Engineer: The target is a RapZ C-terminal domain-containing protein from Acidobacteriota: MDTSDHSVHSLRKVLLERHSPRGEAAPLRIQVLSFGHKFGTPRDMELLFDVRHLPNPFFVNGLRELPGSDRRVVRYLKDQPEVEETLKRFDDLLQYLLPQYQREGKSYLTVGIGCTGGRHRSVMIASELAARLRRAGFDAHAVHRDLRKSTTARK

The starting binder is a nanobody, numbered sequentially along its chain: QVQLVESGGGPVEAGGSLRLSCAASGRISSGYVLAWFRQAPGKEREFLSVLMLDGTPFSIADSVKGRFTMSRDPAKITVYLQMNGLKPEDTAVYYCAAFDSRIMDDYDSSDGYDDWGQGTQVTVSS

Backbone model:
């Protein structure tokens, strides 16, 4: 590496280009997996974030049966200050960690986002976090493990 | 940190009515939800009813549907259970319980409830 008085960004870019056959680094593929703790913790995750500290739409009138992708659930959650703070802090942490995993040669990474039922909070957070990571240039997508499971208790 | 006190129990003849109250006090978070359970002699606690956070109906057990109605006083942290058409099978200790809706959504299972009142006895004579 030539002497660079420039930022860590310049060094990072040079290293990524050197590990790609076409002069570009192969992107780390990131899965942001939403799940419900009541259905068991997924295996083979590198990171797990529990978002049960956030308000639960399940008990909010009109939101119980809607998925976390529905605009009404998203609006309710985004109106809660702790949701934006949580997203910001998760995004900041991942912006720090993901380039380091890529430099170590990691090809895939799973970030788990868990709430109680896996239909509201975890779905919204996983979708939004994946979207923020994509805007930052990462190959990230959300997968919703428990989204189609019933929200109705018939006892 | 939540204190729950039930009242309004007592003896009642079959076909009669009672109204139970549960007064909640202490440090109640915005996500706390109140529910009614009962426990007949020798049986496990049975879920009866729970309201949505805004106080509208959310769930009621099939065994009491049409006879029992849960409501809330919007000016107080108090919930009620109106019991009509009482039967000897309704004889039980009736409990008020609270849980944090952020953590638990199995509202019909006693295992998830953090706080319980001491209960009030309802005895229905034939």
């Amino acid at each position: 590496m030539d002497t660079s008085d420039h930022s860590v960004h310049s060094l990072r870019k040079v290293l990524l280009e050197r590990h790609s056959p076409r002069g570009e680094a192969a992107p780390l593929r990131i899965q942001v997996l939403s799940f419900g703790h009541k259905f068991g913790t997924p295996r083979d995750m590198e990171l797990l974030f529990d978002v049960r500290h956030l308000p639960n739409p399940f008990f909010v009138n009109g939101l119980r049966e809607l998925p976390g992708s529905d605009r009404r659930v998203v609006r309710y959650l985004k109106d809660q200050p702790e949701v934006e703070e949580t997203l910001k802090r998760f995004d900041d942490l991942l912006q720090y960690l993901l380039p380091q995993y890529q430099r170590e040669g990691k090809s895939y990474l799973t970030v788990g986002i868990g709430c109680t039922g896996g239909r509201h909070r975890s779905v919204m957070i996983a979708s939004e976090l994946a979207a923020r990571l994509r805007r930052a240039g990462f190959d990230a997508h959300a997968v919703h493990r428990d989204l189609r499971k019933s929200t109705t208790a018939r006892k | 940190q939540v204190q729950l006190v039930e009242s309004g129990g007592g003896p009642v003849e079959a076909g009669g009515s009672l109204r139970l109250s549960c007064a909640a006090s202490g440090r109640i978070s915005s996500g706390y939800v109140l529910a009614w359970f009962r426990q007949a002699p020798g049986k496990e606690r049975e879920f009866l009813s729970v309201l949505m956070l805004d106080g509208t109906p959310f769930s009621i057990a099939d065994s009491v549907k049409g006879r029992f109605t849960m409501s809330r006083d919007p000016a107080k942290i108090t919930v009620y259970l109106q019991m009509n058409g009482l039967k000897p099978e309704d004889t039980a200790v009736y409990y008020c319980a609270a849980f944090d809706s952020r953590i638990m959504d199995d509202y019909d299972s006693s295992d998830g409830y953090d706080d319980w009142g001491q209960g009030t006895q309802v005895t229905v004579s034939s």

Analyst: Every structure and binding effect here is predicted, and none is measured.

Engineer: Up, down, or flat: how does I to S at binder position 103 affect predicted binding?

Analyst: Flat, so the parent, our best design so far, stays. In CDR3, I103 packs against target R52 and makes a backbone hydrogen bond to T116. Serine only grazes both. Binder V33 and M52 gain packing on target F59, which may compensate.

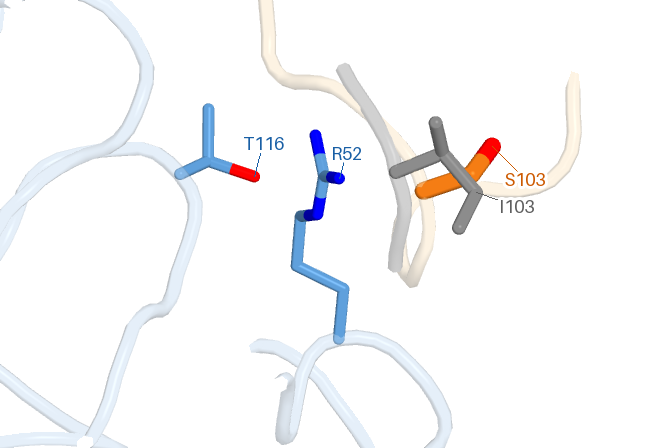
I to S at position 103 near target R52 and T116, with the old side chain gray, the new one orange and target residues blue. Throughout, dashed lines are the polar contacts of just the one model drawn; some don't hold up in repeat predictions, and the text doesn't count them.

Engineer: True or false: M to Y at position 52 changes predicted binding very little.

Analyst: False; it improves greatly, and this variant becomes the parent. In CDR2, methionine packs on target N61, while tyrosine reaches F59, V60, N61 and R64. Its broad ring probably covers this loop better. Binder T56 also gains a hydrogen bond to target N61, and binder F58 a backbone hydrogen bond to R64.

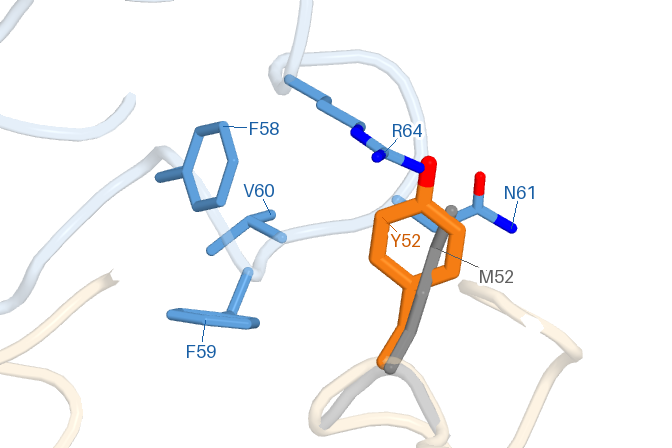
M to Y at position 52, with target F59, V60, N61 and R64.

Engineer: Do L to Y at position 53 and F to D at position 58 reduce predicted affinity?

Analyst: No, they raise it, and both carry forward. Y53 keeps leucine's backbone pairing and packing with target F59, adding contact with V60 and a hydrogen bond to the N56 backbone. D58 trades packing on target F58, F59 and R64 for a salt bridge with R64, which loses its contacts with binder Y52 and Y107. Either replacement could supply the gain.

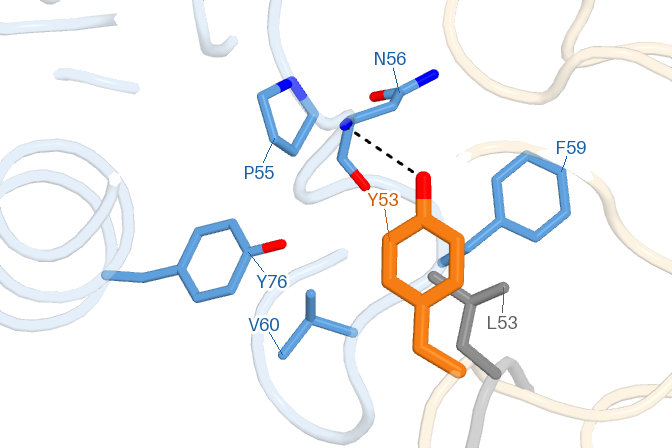
L to Y at position 53, with target N56, F59 and V60.

Engineer: Up, down, or flat for Y to K at position 53?

Analyst: Down, in the prediction. Lysine retains the contacts with target F59 but loses the V60 packing and the hydrogen bond to N56. That suggests tyrosine's ring and hydroxyl contribute something beyond the backbone pairing.

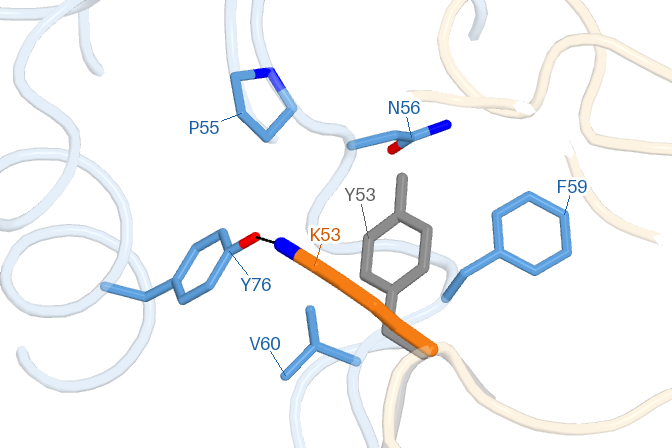
Y to K at position 53, with target N56, F59 and V60.

Engineer: True or false: Y to L at position 52 with F to I at position 99 hardly changes predicted binding.

Analyst: False; it deteriorates. L52 still meets target F59 and N61 but misses V60. In CDR3, F99 packs on F59, whereas isoleucine finds no stable contact. Binder T56 and D105 also lose contacts, while V33 and S59 gain some. The smaller side chains may cover this patch less well, though their effects can't be separated.

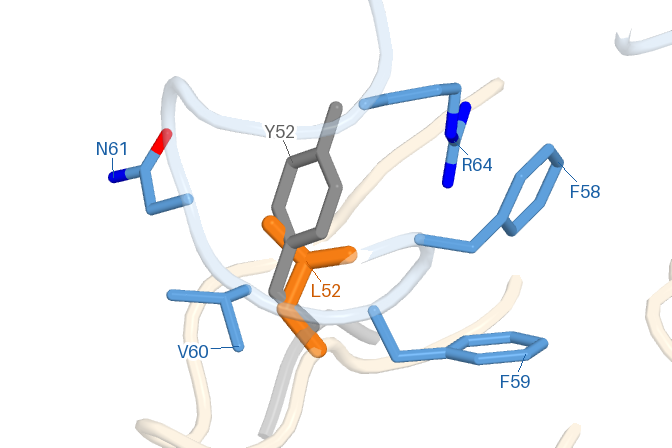
Y to L at position 52, with target F59, V60 and N61.

Engineer: Do Y to W at position 53 and R to D at position 102 reduce predicted affinity?

Analyst: Yes, sharply, and no reliable binding arrangement emerges. In the parent, R102 of CDR3 packs on target L54 and makes backbone hydrogen bonds to T116 and R121. Aspartate shortens that side chain and reverses its charge, while tryptophan adds bulk and lacks Y53's hydroxyl. Either could be disruptive.

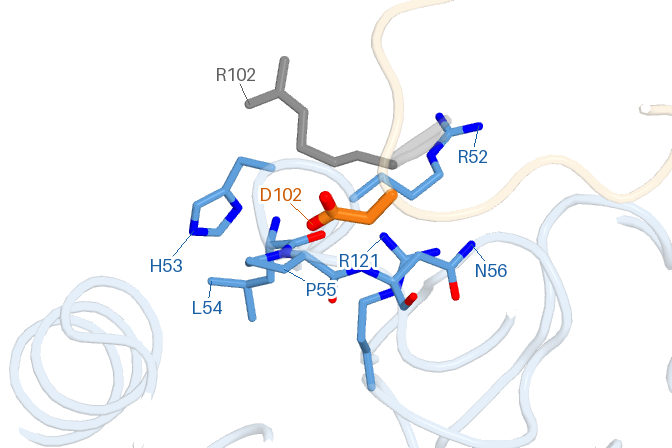
R to D at position 102, overlaid on the parent's pose, with target L54 and R121.

Engineer: Up, down, or flat for R to G at position 102 with D to E at position 106?

Analyst: Far down, with the predicted placement uncertain. Glycine removes the side chain that rests on target L54 and may loosen CDR3. The parent's D106 forms a salt bridge with target K38; glutamate keeps the charge but changes its reach. Neither replacement can be singled out.

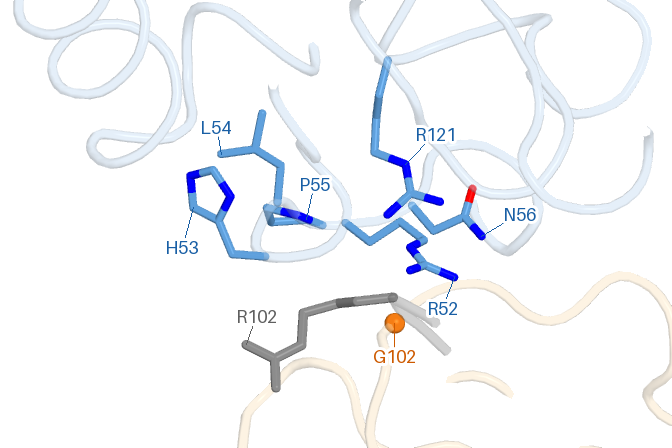
R to G at position 102, overlaid on the parent's pose, with target L54 and R121.

Engineer: True or false: F to S at position 99 with D to N at position 106 leaves predicted binding much the same.

Analyst: False; it deteriorates badly, and the binder shifts. S99 loses the packing on target F59. Neutral N106 gives up the K38 salt bridge and only brushes target F58. Binder T56, R102 and D105 each lose a contact too. Removing an aromatic contact and a charge pair together may unsettle the fit.

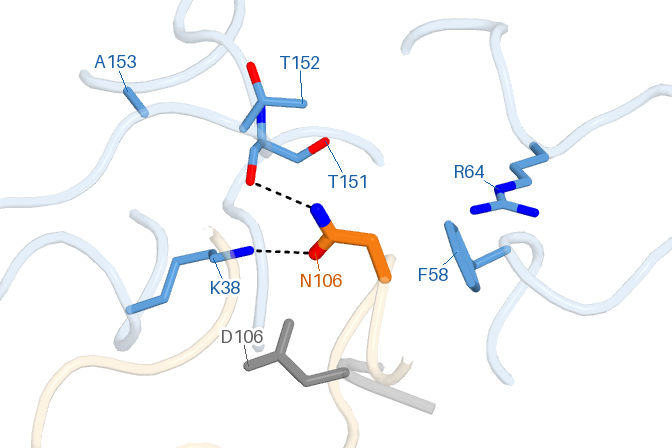
D to N at position 106, with target K38 and F58.

Engineer: Do D to G at position 54 and D to T at position 108 reduce predicted affinity?

Analyst: Yes, greatly, leaving no dependable model of the complex. The parent's D54 has only marginal contact with target N61, but glycine could make CDR2 more flexible. D108 in CDR3 packs against target R154 and forms a salt bridge with it, which threonine cannot do. The cause remains open.

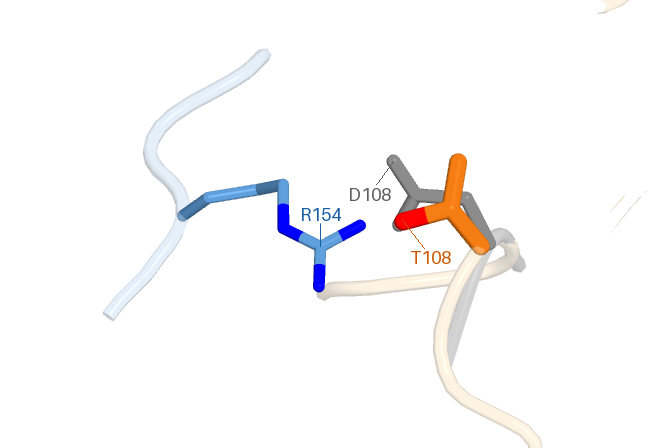
D to T at position 108, overlaid on the parent's pose, with target R154.

Engineer: Up, down, or flat for Y to G at position 52 with Y to L at position 53?

Analyst: Predicted binding goes far down. G52 scarcely reaches target F59 and loses V60 and N61. L53 keeps its F59 contacts but loses V60 and the bond to N56. Binder T56 also lets go of N61. Without both rings, CDR2 appears to leave much of this loop uncovered.

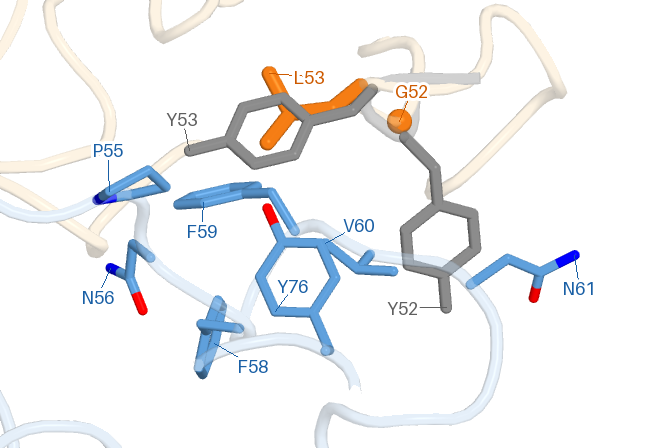
Y to G at position 52 and Y to L at position 53, with target N56, F59, V60 and N61.

Engineer: True or false: D to E at both positions 105 and 108 changes predicted binding very little.

Analyst: False; it improves, making this variant the parent. In CDR3, E105 keeps aspartate's salt bridge with target K38 and packing on F58, exchanges F59 for T116, and adds a hydrogen bond to N56. E108 loses the R154 salt bridge, just skimming A153 and R154. Binder Y107 regains its hydrogen bond to R64. Longer reach at 105 is a plausible explanation, but that replacement isn't tested alone.

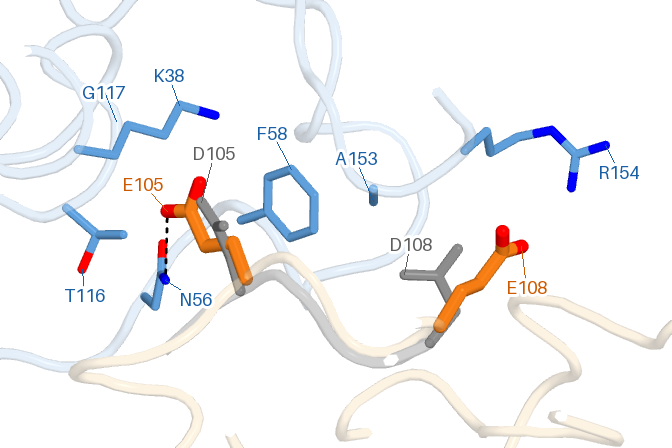
D to E at positions 105 and 108, with target K38, N56, F58, T116 and R154.

Engineer: Does D to T at position 58 reduce predicted affinity?

Analyst: No, it leaves it about as is, and the parent keeps D58. Threonine loses the salt bridge and hardly contacts target R64, so that charge pair seems to add little here.

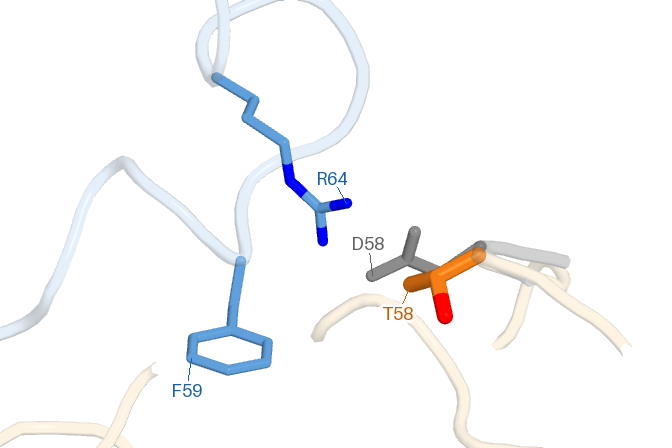
D to T at position 58, with target F59 and R64.

Engineer: Up, down, or flat for T to E at position 56 with S to Y at position 101?

Analyst: Steeply down, and the prediction offers no trustworthy placement. In the parent, T56 of CDR2 hydrogen-bonds to target N61, while S101 of CDR3 packs on F59 and makes a backbone hydrogen bond to target N56. Both replacements are larger, so crowding is possible at either site.

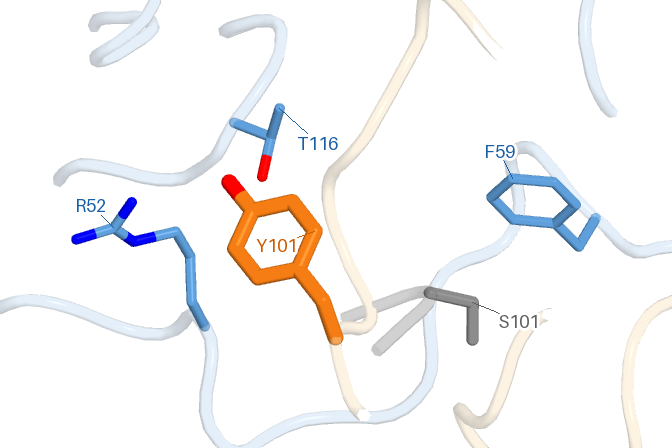
S to Y at position 101, overlaid on the parent's pose, with target R52, F59 and T116.

Engineer: True or false: D to Y at position 58 with E to V at position 108 barely changes predicted binding.

Analyst: False; it deteriorates. Y58 replaces the salt bridge with a hydrogen bond to target R64 and packs on target F58, F59 and R64. V108 loses glutamate's faint contacts. Binder E105 gains a salt bridge with R121, but Y53 and Y107 lose their hydrogen bonds to N56 and R64. Those losses may outweigh the new packing.

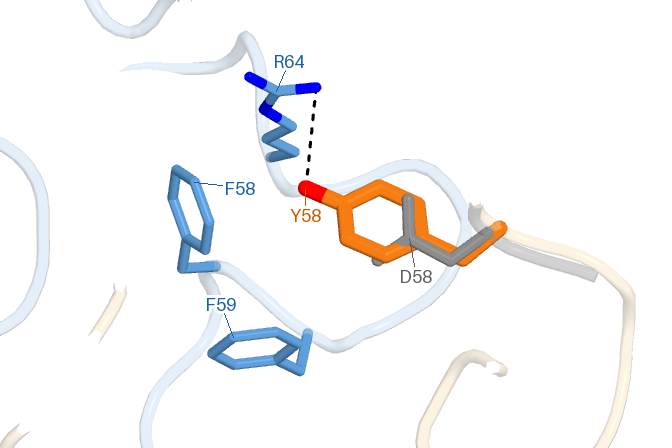
D to Y at position 58, with target F58, F59 and R64.

Engineer: Do E to S at position 105 and E to D at position 108 reduce predicted affinity?

Analyst: Yes, severely, with no convincing bound arrangement. Serine lacks both the charge to pair with target K38 and glutamate's reach across N56, F58 and T116. Since earlier parents accommodate D108, suspicion falls on position 105, though the pair doesn't prove it.

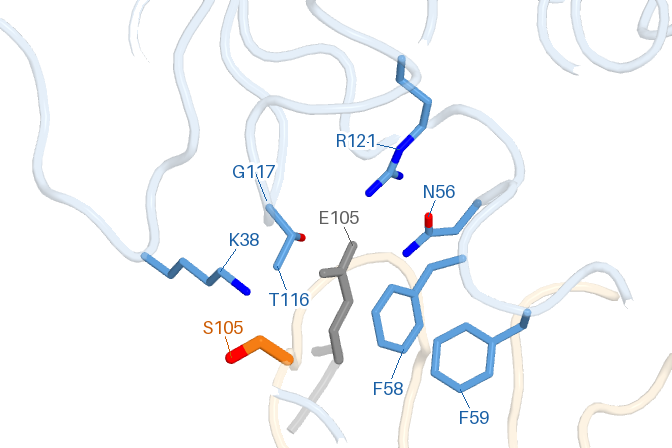
E to S at position 105, overlaid on the parent's pose, with target K38, N56, F58 and T116.

Engineer: Which design comes out best overall?

Analyst: The one carrying Y52, Y53, D58, E105 and E108. Its interface is confidently modelled, and it is predicted to bind far better than the start: QVQLVESGGGPVEAGGSLRLSCAASGRISSGYVLAWFRQAPGKEREFLSVLYYDGTPDSIADSVKGRFTMSRDPAKITVYLQMNGLKPEDTAVYYCAAFDSRIMEDYESSDGYDDWGQGTQVTVSS

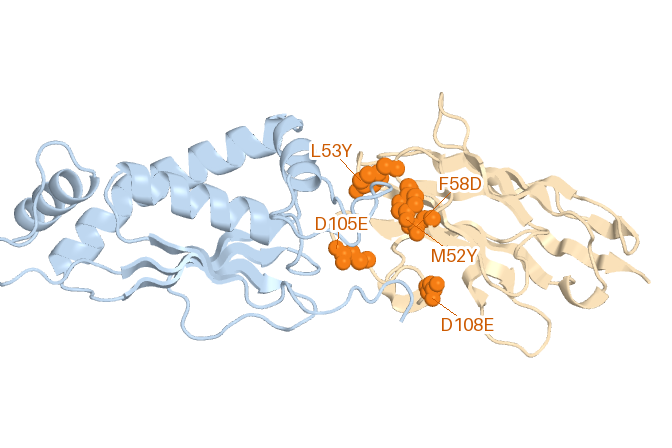
The whole final complex, with the target pale blue, the binder pale orange and side chains that differ from the start as orange spheres.

Engineer: What does this target want from a binder?

Analyst: The predictions favor aromatic coverage of the target loop from N56 to R64, especially F59. Binder Y52 and Y53 have the clearest support, combining broad packing with the hydrogen bond from 53 to the target backbone. F99 and Y107 also pack on F59.

They also favor acidic side chains facing target K38, with glutamate at 105 and aspartate retained at 106. Keeping small polar T56 and S101 and the long R102 looks prudent, although that evidence comes from paired replacements. Positions 58 and 103 tolerate threonine and serine, respectively.

Avoid stripping the rings from 52, 53 or 99, removing the charges near K38, or adding bulk at the expense of neighbouring hydrogen bonds.